Researcher: The target is a lipocalin-like domain-containing protein from Bacteroidota.

Target sequence: MRKSTIKYLLLAILALPILSCQKEDDPAKTRTELLASGAWKLQSATANGSDVTSQVPTCNKDNETTFQSNGTGSLLEKANVCSPSNETNFTWSFQNNETELALSAQLIPSGSGNFTIVTLTETTLVLSQASTLIPGPAITIVGTFVHP

Starting minibinder: NSGLSEEEQIELAMKYLKKIFEFLLKQKYSKELQKKIVKVFSEVLDNKNISKKTLKKKLKKIIKFIEEQKEIQENKEMVLLIKVQIKELIKELN

The predicted pose of the binder on its target:
Amino acid sequence: MRKSTIKYLLLAILALPILSCQKEDDPAKTRTELLASGAWKLQSATANGSDVTSQVPTCNKDNETTFQSNGTGSLLEKANVCSPSNETNFTWSFQNNETELALSAQLIPSGSGNFTIVTLTETTLVLSQASTLIPGPAITIVGTFVHP
Amino acid sequence: NSGLSEEEQIELAMKYLKKIFEFLLKQKYSKELQKKIVKVFSEVLDNKNISKKTLKKKLKKIIKFIEEQKEIQENKEMVLLIKVQIKELIKELN
Repeated sequence: MRKSTIKYLLLAILALPILSCQKEDDPAKTRTELLASGAWKLQSATANGSDVTSQVPTCNKDNETTFQSNGTGSLLEKANVCSPSNETNFTWSFQNNETELALSAQLIPSGSGNFTIVTLTETTLVLSQASTLIPGPAITIVGTFVHP
Repeated sequence: NSGLSEEEQIELAMKYLKKIFEFLLKQKYSKELQKKIVKVFSEVLDNKNISKKTLKKKLKKIIKFIEEQKEIQENKEMVLLIKVQIKELIKELN
């Protein structure tokens, strides 16, 4: 009788490490938490795969974009302000199973519709959008953003 | 596409260059700038027997021309995108 009780006690002890490994309070963040984790500043840009970072207007290079978990956001121009200013508030939502980002404002004046979220981590946001402003094939613009 | 012949590559580049030319003429630029645009683009577009080498050289000159025009430069994003389209045409001619 005591041997059977000790046997079940040992099985319960071995199960505890398994339950600890199942803790869902792991620091993994939701995509909303990742997007809202801080300001985003352009690190690099490509157009049809070619690096165009040096050709981004200086007044847009230091912009900082924030996203709030309540579906609002802000674009701040910081030290290099365009004329006229691009500073604005906007609303945002995820679309298509959180693979796309819809904004109420045009963060790229020629762009419209949803951004494709190529990468979203704690440190890195990569967004893609097609532009049809200029006649011809659509130009795929990719922006890589990091925290300032 | 690398599957295109040299003649087809030239024809495609000329087609898109013509569309860019027409797009620029629709902008409300000064009459002086409109005349310069016509002169620079027509030198290329009217060359029915242009070689691939000459076309690449002329496309680079068109990029430089666009960069030099203050009125065109007022729209920074448009300039960036036009340059990207023309650079893509140059790349497809290699």

Modeller: All structures and binding effects here come from prediction, not laboratory measurement.

Researcher: The first candidate swaps the binder's lysine 19 to glutamate and leucine 33 to isoleucine. Lys19, in helix 1, rests against target Pro135, while Leu33, in helix 2, makes no lasting target contact. Is the pair predicted to weaken or strengthen association?

Modeller: Strengthen it, so this becomes the parent, the design that further swaps build on. Glu19 still meets target Pro135 and Ile33 stays out of the interface, leaving the gain unexplained by contacts.

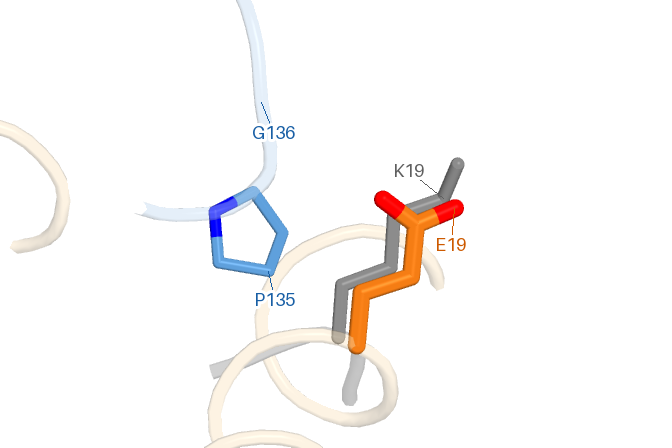
Lysine 19 to glutamate near target Pro135 and Gly136, with the old side chain gray, the new one orange and target residues blue. Each close-up shows one of several predicted models, with close polar atoms joined by dashes; the discussion ignores those that don't recur across predictions.

Researcher: In binder helix 5, Glu88 grazes target Asn48 and Lys91 has no regular partner. What's the predicted outcome of glutamate 88 to lysine with lysine 91 to arginine?

Modeller: A reduction in binding, so the parent stays. Lys88 still only brushes target Asn48, while Arg91 hydrogen-bonds to target Ser50 and binder Glu77 to target Ser110. Extra hydrogen bonds evidently don't guarantee a better design.

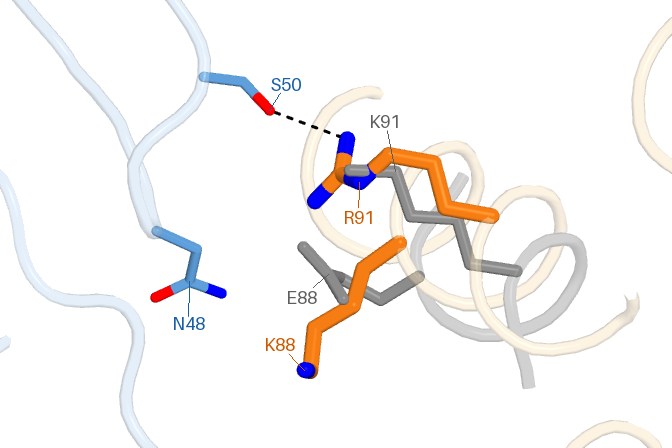
Glutamate 88 to lysine and lysine 91 to arginine beside target Asn48 and Ser50.

Researcher: Binder Tyr16, in helix 1, lies against target Gly136 and Pro137, and Val84, in helix 5, against target Ala47 and Ile139. With tyrosine 16 to tryptophan and valine 84 to isoleucine, how would the binder fare?

Modeller: Likely worse than the parent, which we keep. Both larger residues hold the same partners, but binder Leu80 loses target Val52. The added bulk may displace neighboring packing, though either swap could be responsible.

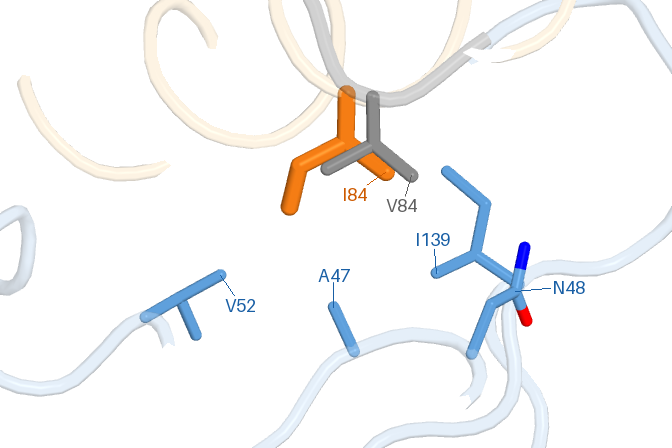
Valine 84 to isoleucine among target Ala47, Asn48, Val52 and Ile139.

Researcher: In binder helix 5, Lys76 touches target Pro57. Gln85 sits against target Ile134 and Ile139 and hydrogen-bonds to the backbone of target Pro135 and Pro137. Would lysine 76 to arginine with glutamine 85 to arginine tighten or loosen the modelled grip?

Modeller: Tighten it, and both carry forward. Arg76 still touches target Pro57. Arg85 keeps glutamine's contacts and adds target Gly136, which binder Tyr16 loses. Arginine can donate several hydrogen bonds, plausibly suiting that loop's carbonyls, but the swaps share the credit.

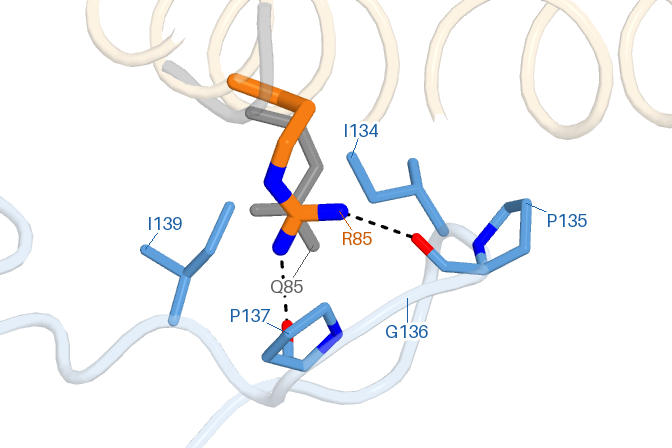
Glutamine 85 to arginine beside target residues Ile134 through Pro137 and Ile139.

Researcher: Does valine 84 to tryptophan, at the binder's contact with target Ala47 and Ile139, weaken or strengthen predicted association?

Modeller: It weakens it, and valine stays. Trp84 adds target Asn48 and Val52, and binder Arg76 and Leu80 gain contacts too. However, binder Glu88 loses a hydrogen bond to target Asn48, and Arg85 loses target Gly136. The ring may be too large to sit there without disturbing its neighbors.

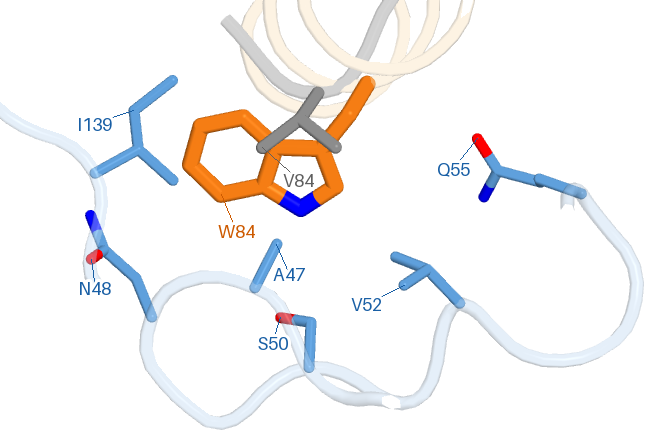
Valine 84 to tryptophan near target Ala47, Asn48, Val52 and Ile139.

Researcher: Binder Leu81, in helix 5, nestles among target Ser131, Leu133, Ile134, Ile139 and Ile141, while Arg85 bonds to the target's Pro135 and Pro137 backbone. What's the computed outcome of leucine 81 to glutamine with arginine 85 to tyrosine?

Modeller: A large reduction, so neither is kept. Gln81 hydrogen-bonds to target Ser131 and the Pro109 backbone but gives up Ile139 and Ile141. Tyr85 lies on the loop without the backbone bonds. A polar group in a greasy pocket and those lost bonds could both contribute.

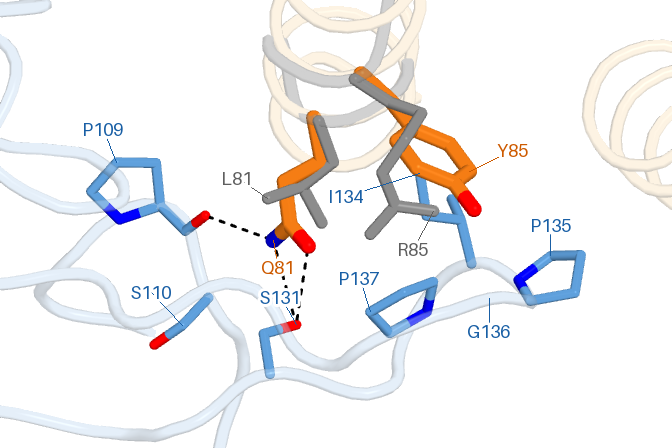
Leucine 81 to glutamine and arginine 85 to tyrosine near target Pro109, Ser131 and Ile134 through Pro137.

Researcher: Were the binder to carry just arginine 85 to aspartate, at that same backbone contact, how would it fare?

Modeller: Likely far worse than the parent, which stands. The prediction finds no reliable binding arrangement, so there are no new contacts to describe. Aspartate is short, negative and unable to donate hydrogen bonds to carbonyls, which probably makes it a poor partner for this loop.

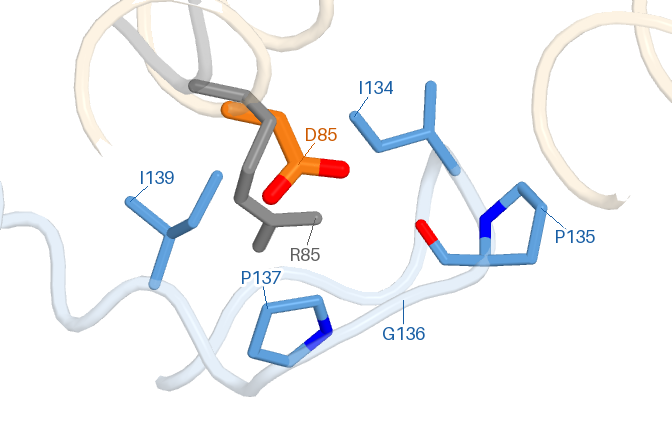
Arginine 85 to aspartate with target Ile134 through Pro137 and Ile139.

Researcher: Binder Leu80, in helix 5, touches only target Gln55 in this parent. Would leucine 80 to phenylalanine tighten or loosen the predicted grip?

Modeller: Tighten it, giving a new parent. Phe80 reaches target Val52, Val56 and Pro109 as well as Gln55, and binder Lys87 now meets that glutamine too. The ring appears to cover a hydrophobic patch that leucine leaves partly bare. As the only swap, it earns the credit.

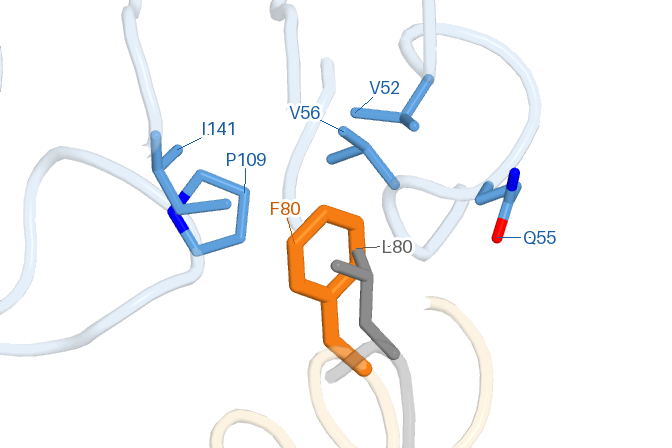
Leucine 80 to phenylalanine among target Val52, Gln55, Val56 and Pro109.

Researcher: Binder Glu77, in helix 5, contacts target Gln106 and Ser110, and Arg85 holds the target's Ile134, Ile139 and loop backbone. Do glutamate 77 to aspartate and arginine 85 to glutamine weaken or strengthen modelled association?

Modeller: They weaken it greatly, and both are dropped. Asp77 shifts to target Pro109 and bonds to the Gly111 backbone. Gln85 retains only target Ile134, and binder Glu88 loses its bond to target Asn48. Shortening both side chains may cost reach at separate anchoring points.

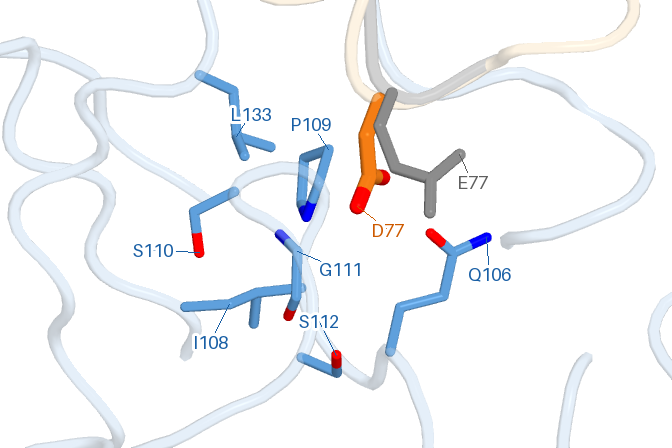
Glutamate 77 to aspartate near target Gln106, Pro109, Ser110 and Gly111.

Researcher: Binder Ile82, in helix 5, leans on target Ile134, as does the loop-bonding Arg85. What's the predicted outcome of isoleucine 82 to tryptophan with arginine 85 to isoleucine?

Modeller: A large reduction, with no trustworthy model of the complex, so the parent remains. Isoleucine's side chain cannot hydrogen-bond to the loop, and tryptophan might crowd it, but their effects can't be separated.

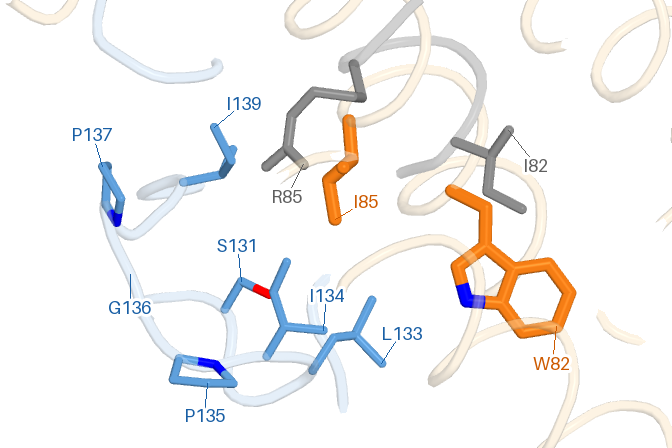
Isoleucine 82 to tryptophan and arginine 85 to isoleucine with target Leu133 through Pro137 and Ile139.

Researcher: Binder Phe23, in helix 1, covers target Ile134 and Pro135. In this parent, Arg76 touches target Cys82 and hydrogen-bonds to target Asn86 and the Ser83 and Pro84 backbone. How would phenylalanine 23 to valine with arginine 76 to glutamate fare?

Modeller: Likely worse, so the parent holds. Val23 keeps only target Pro135, and binder Ile82 also loses target Ile134. Glu76 trades arginine's network for a bond to target Asn60. Either the thinner hydrophobic cover or the missing donor could account for it.

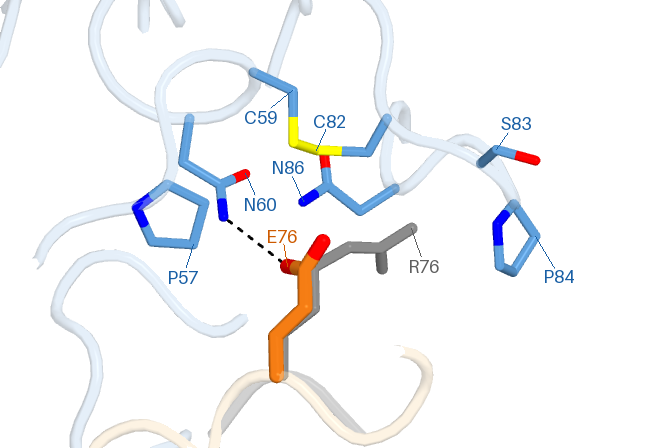
Arginine 76 to glutamate near target Asn60, Cys82, Ser83, Pro84 and Asn86.

Researcher: Binder Arg76 and Arg85 each bond to the backbone of a different target loop. Would arginine 76 to tyrosine with arginine 85 to lysine tighten or loosen the computed grip?

Modeller: Loosen it sharply, and the arginines stay. Tyr76 touches target Cys82 and Asn86 but bonds only to the Pro84 backbone. Lys85 merely touches target Ile139, and binder Glu19 loses target Pro135. Positive charge alone seems not to reproduce the bonding of arginine's flat, forked tip.

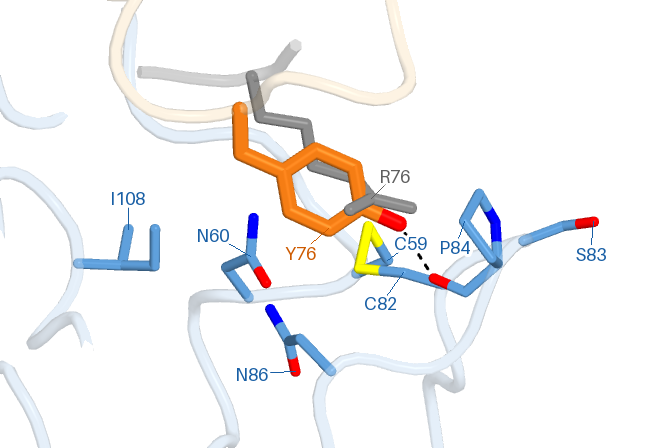
Arginine 76 to tyrosine beside target Cys82, Ser83, Pro84 and Asn86.

Researcher: Does isoleucine 82 to methionine, where the binder meets target Ile134, weaken or strengthen predicted association?

Modeller: Neither, so the parent is unchanged. Met82 makes the same contact, suggesting that a flexible hydrophobic side chain of similar size serves equally well.

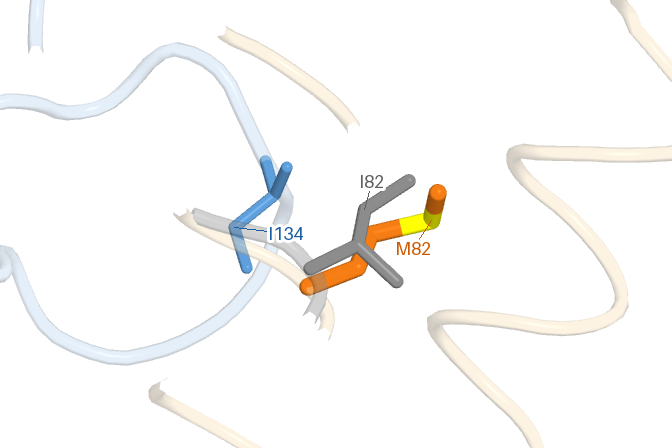
Isoleucine 82 to methionine next to target Ile134.

Researcher: With binder Ile82 on target Ile134 and Arg85 bonded to the adjoining loop, what's the modelled outcome of isoleucine 82 to leucine plus arginine 85 to glutamine?

Modeller: A large reduction, and we keep the parent. Leu82 still meets target Ile134, and Gln85 preserves arginine's partners and backbone bonds. Binder Glu88 loses its bond to target Asn48, but the contacts hardly explain so steep a drop. Arginine may offer something beyond those bonds, though leucine's part is unresolved.

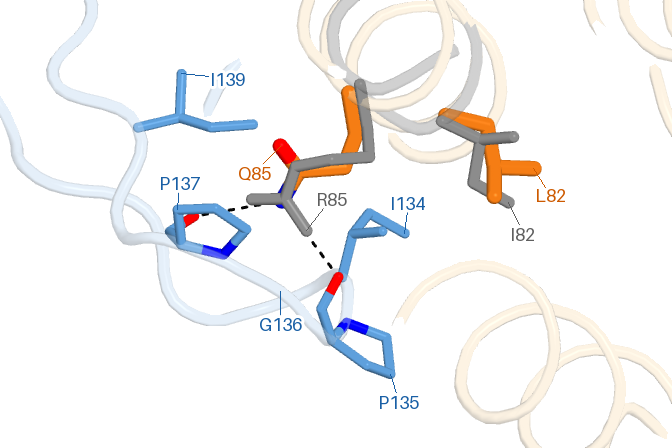
Isoleucine 82 to leucine and arginine 85 to glutamine beside target Ile134 through Pro137 and Ile139.

Researcher: Binder Ile82 contacts target Ile134, and Val84 contacts target Ala47 and Ile139. Were the binder to carry isoleucine 82 to histidine and valine 84 to leucine, how would it fare?

Modeller: Likely far worse, so neither carries forward. His82 stays on target Ile134, but Leu84 loses target Ala47 and binder Phe23 loses target Ile134 and Pro135. A polar ring and a longer side chain may together unsettle the hydrophobic fit.

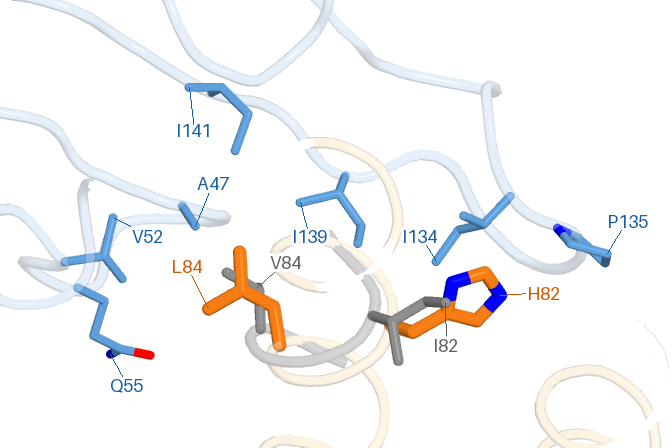
Isoleucine 82 to histidine and valine 84 to leucine near target Ala47, Ile134, Pro135 and Ile139.

Researcher: Binder Glu19 rests on target Pro135, and Ile82 on target Ile134. Would glutamate 19 to arginine with isoleucine 82 to phenylalanine tighten or loosen the expected grip?

Modeller: Loosen it, leaving the parent in place. Both keep their partners, yet binder Phe23 loses target Ile134 and Glu77 loses target Ser110. The new ring may compete with Phe23 for space, though the charge reversal could also matter.

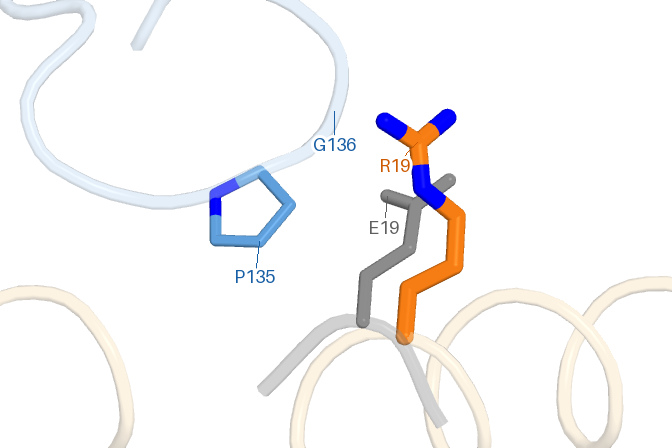
Glutamate 19 to arginine near target Pro135 and Gly136.

Researcher: Binder Asn75 sits in a loop without a stable target contact, while Phe80 spans target Val52, Gln55, Val56 and Pro109. Do asparagine 75 to aspartate and phenylalanine 80 to leucine weaken or strengthen predicted association?

Modeller: They weaken it, and both are discarded. Asp75 remains uninvolved, Leu80 touches only target Gln55, and binder Leu81 loses target Ser131 and Ile141. That fits the earlier gain from phenylalanine, although aspartate may contribute.

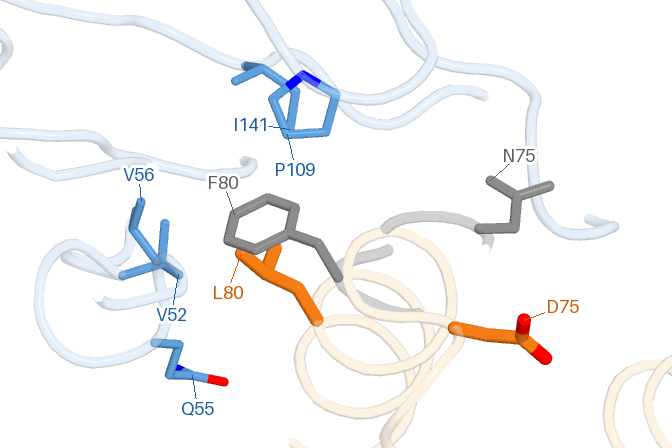
Asparagine 75 to aspartate and phenylalanine 80 to leucine with target Val52, Gln55, Val56 and Pro109.

Researcher: Binder Leu81 sits among target Ser110, Ser131, Leu133, Ile134, Ile139 and Ile141, near the loop held by Arg85. What's the computed outcome of leucine 81 to isoleucine with arginine 85 to glutamine?

Modeller: A large reduction, so the parent stays. Ile81 gains target Pro109 but loses Leu133 and Ile139, perhaps because its earlier branching fits less well. Gln85 still bonds to the loop backbone, while binder Glu88 again loses its bond to target Asn48. The blame can't be divided.

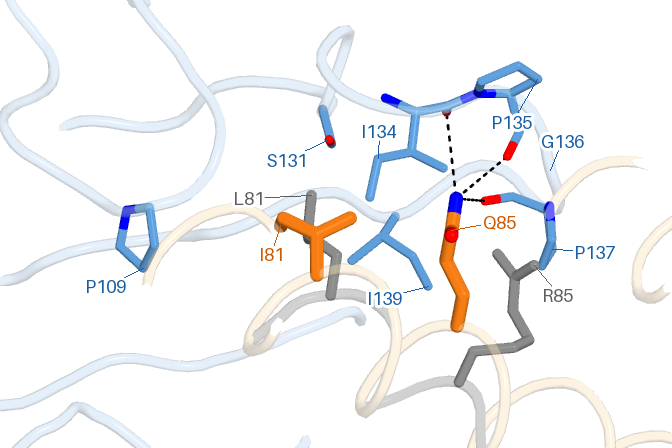
Leucine 81 to isoleucine and arginine 85 to glutamine near target Pro109, Ser131, Ile134 through Pro137 and Ile139.

Researcher: Which design is best overall?

Modeller: The one combining lysine 19 to glutamate, leucine 33 to isoleucine, lysine 76 to arginine, leucine 80 to phenylalanine and glutamine 85 to arginine. It is predicted to bind far better than the start, with a confidently modelled interface.

Final sequence: NSGLSEEEQIELAMKYLKEIFEFLLKQKYSKEIQKKIVKVFSEVLDNKNISKKTLKKKLKKIIKFIEEQKEIQENREMVFLIKVRIKELIKELN

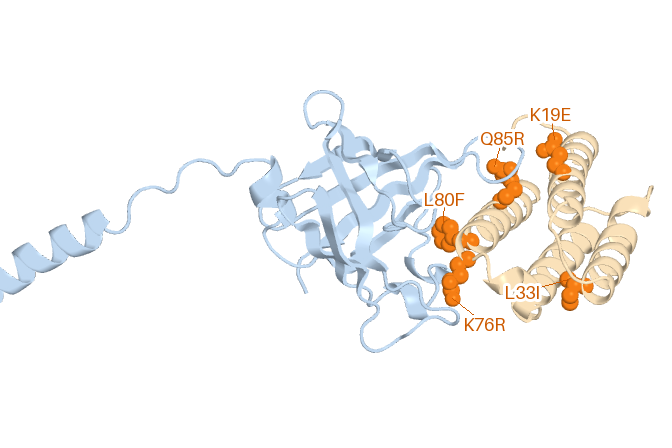
The final complex, with the target pale blue, the binder pale orange and side chains that differ from the start as orange spheres.

Researcher: What does this target want from a binder?

Modeller: The predictions favor a hydrophobic face on helix 5, flanked by arginines that bond to target backbone. That face has an aromatic ring at 80 over target Val52, Val56 and Pro109, leucine at 81 among target Leu133, Ile134, Ile139 and Ile141, a medium hydrophobic residue at 82 and compact valine at 84. Arg76 engages the target's Cys82 to Asn86 loop, and Arg85 its Pro135 to Pro137 loop. Binder Tyr16, Glu19 and Phe23 cover the latter from helix 1.

Above all, the predictions argue against replacing Arg85: every candidate that does so fares far worse, though only aspartate is tested alone. They also disfavor bulk at 84 and, on evidence from paired swaps, rings at 82, a polar residue at 81 and trimming Phe23. Added contacts don't reliably improve predicted binding, especially when neighboring ones are lost.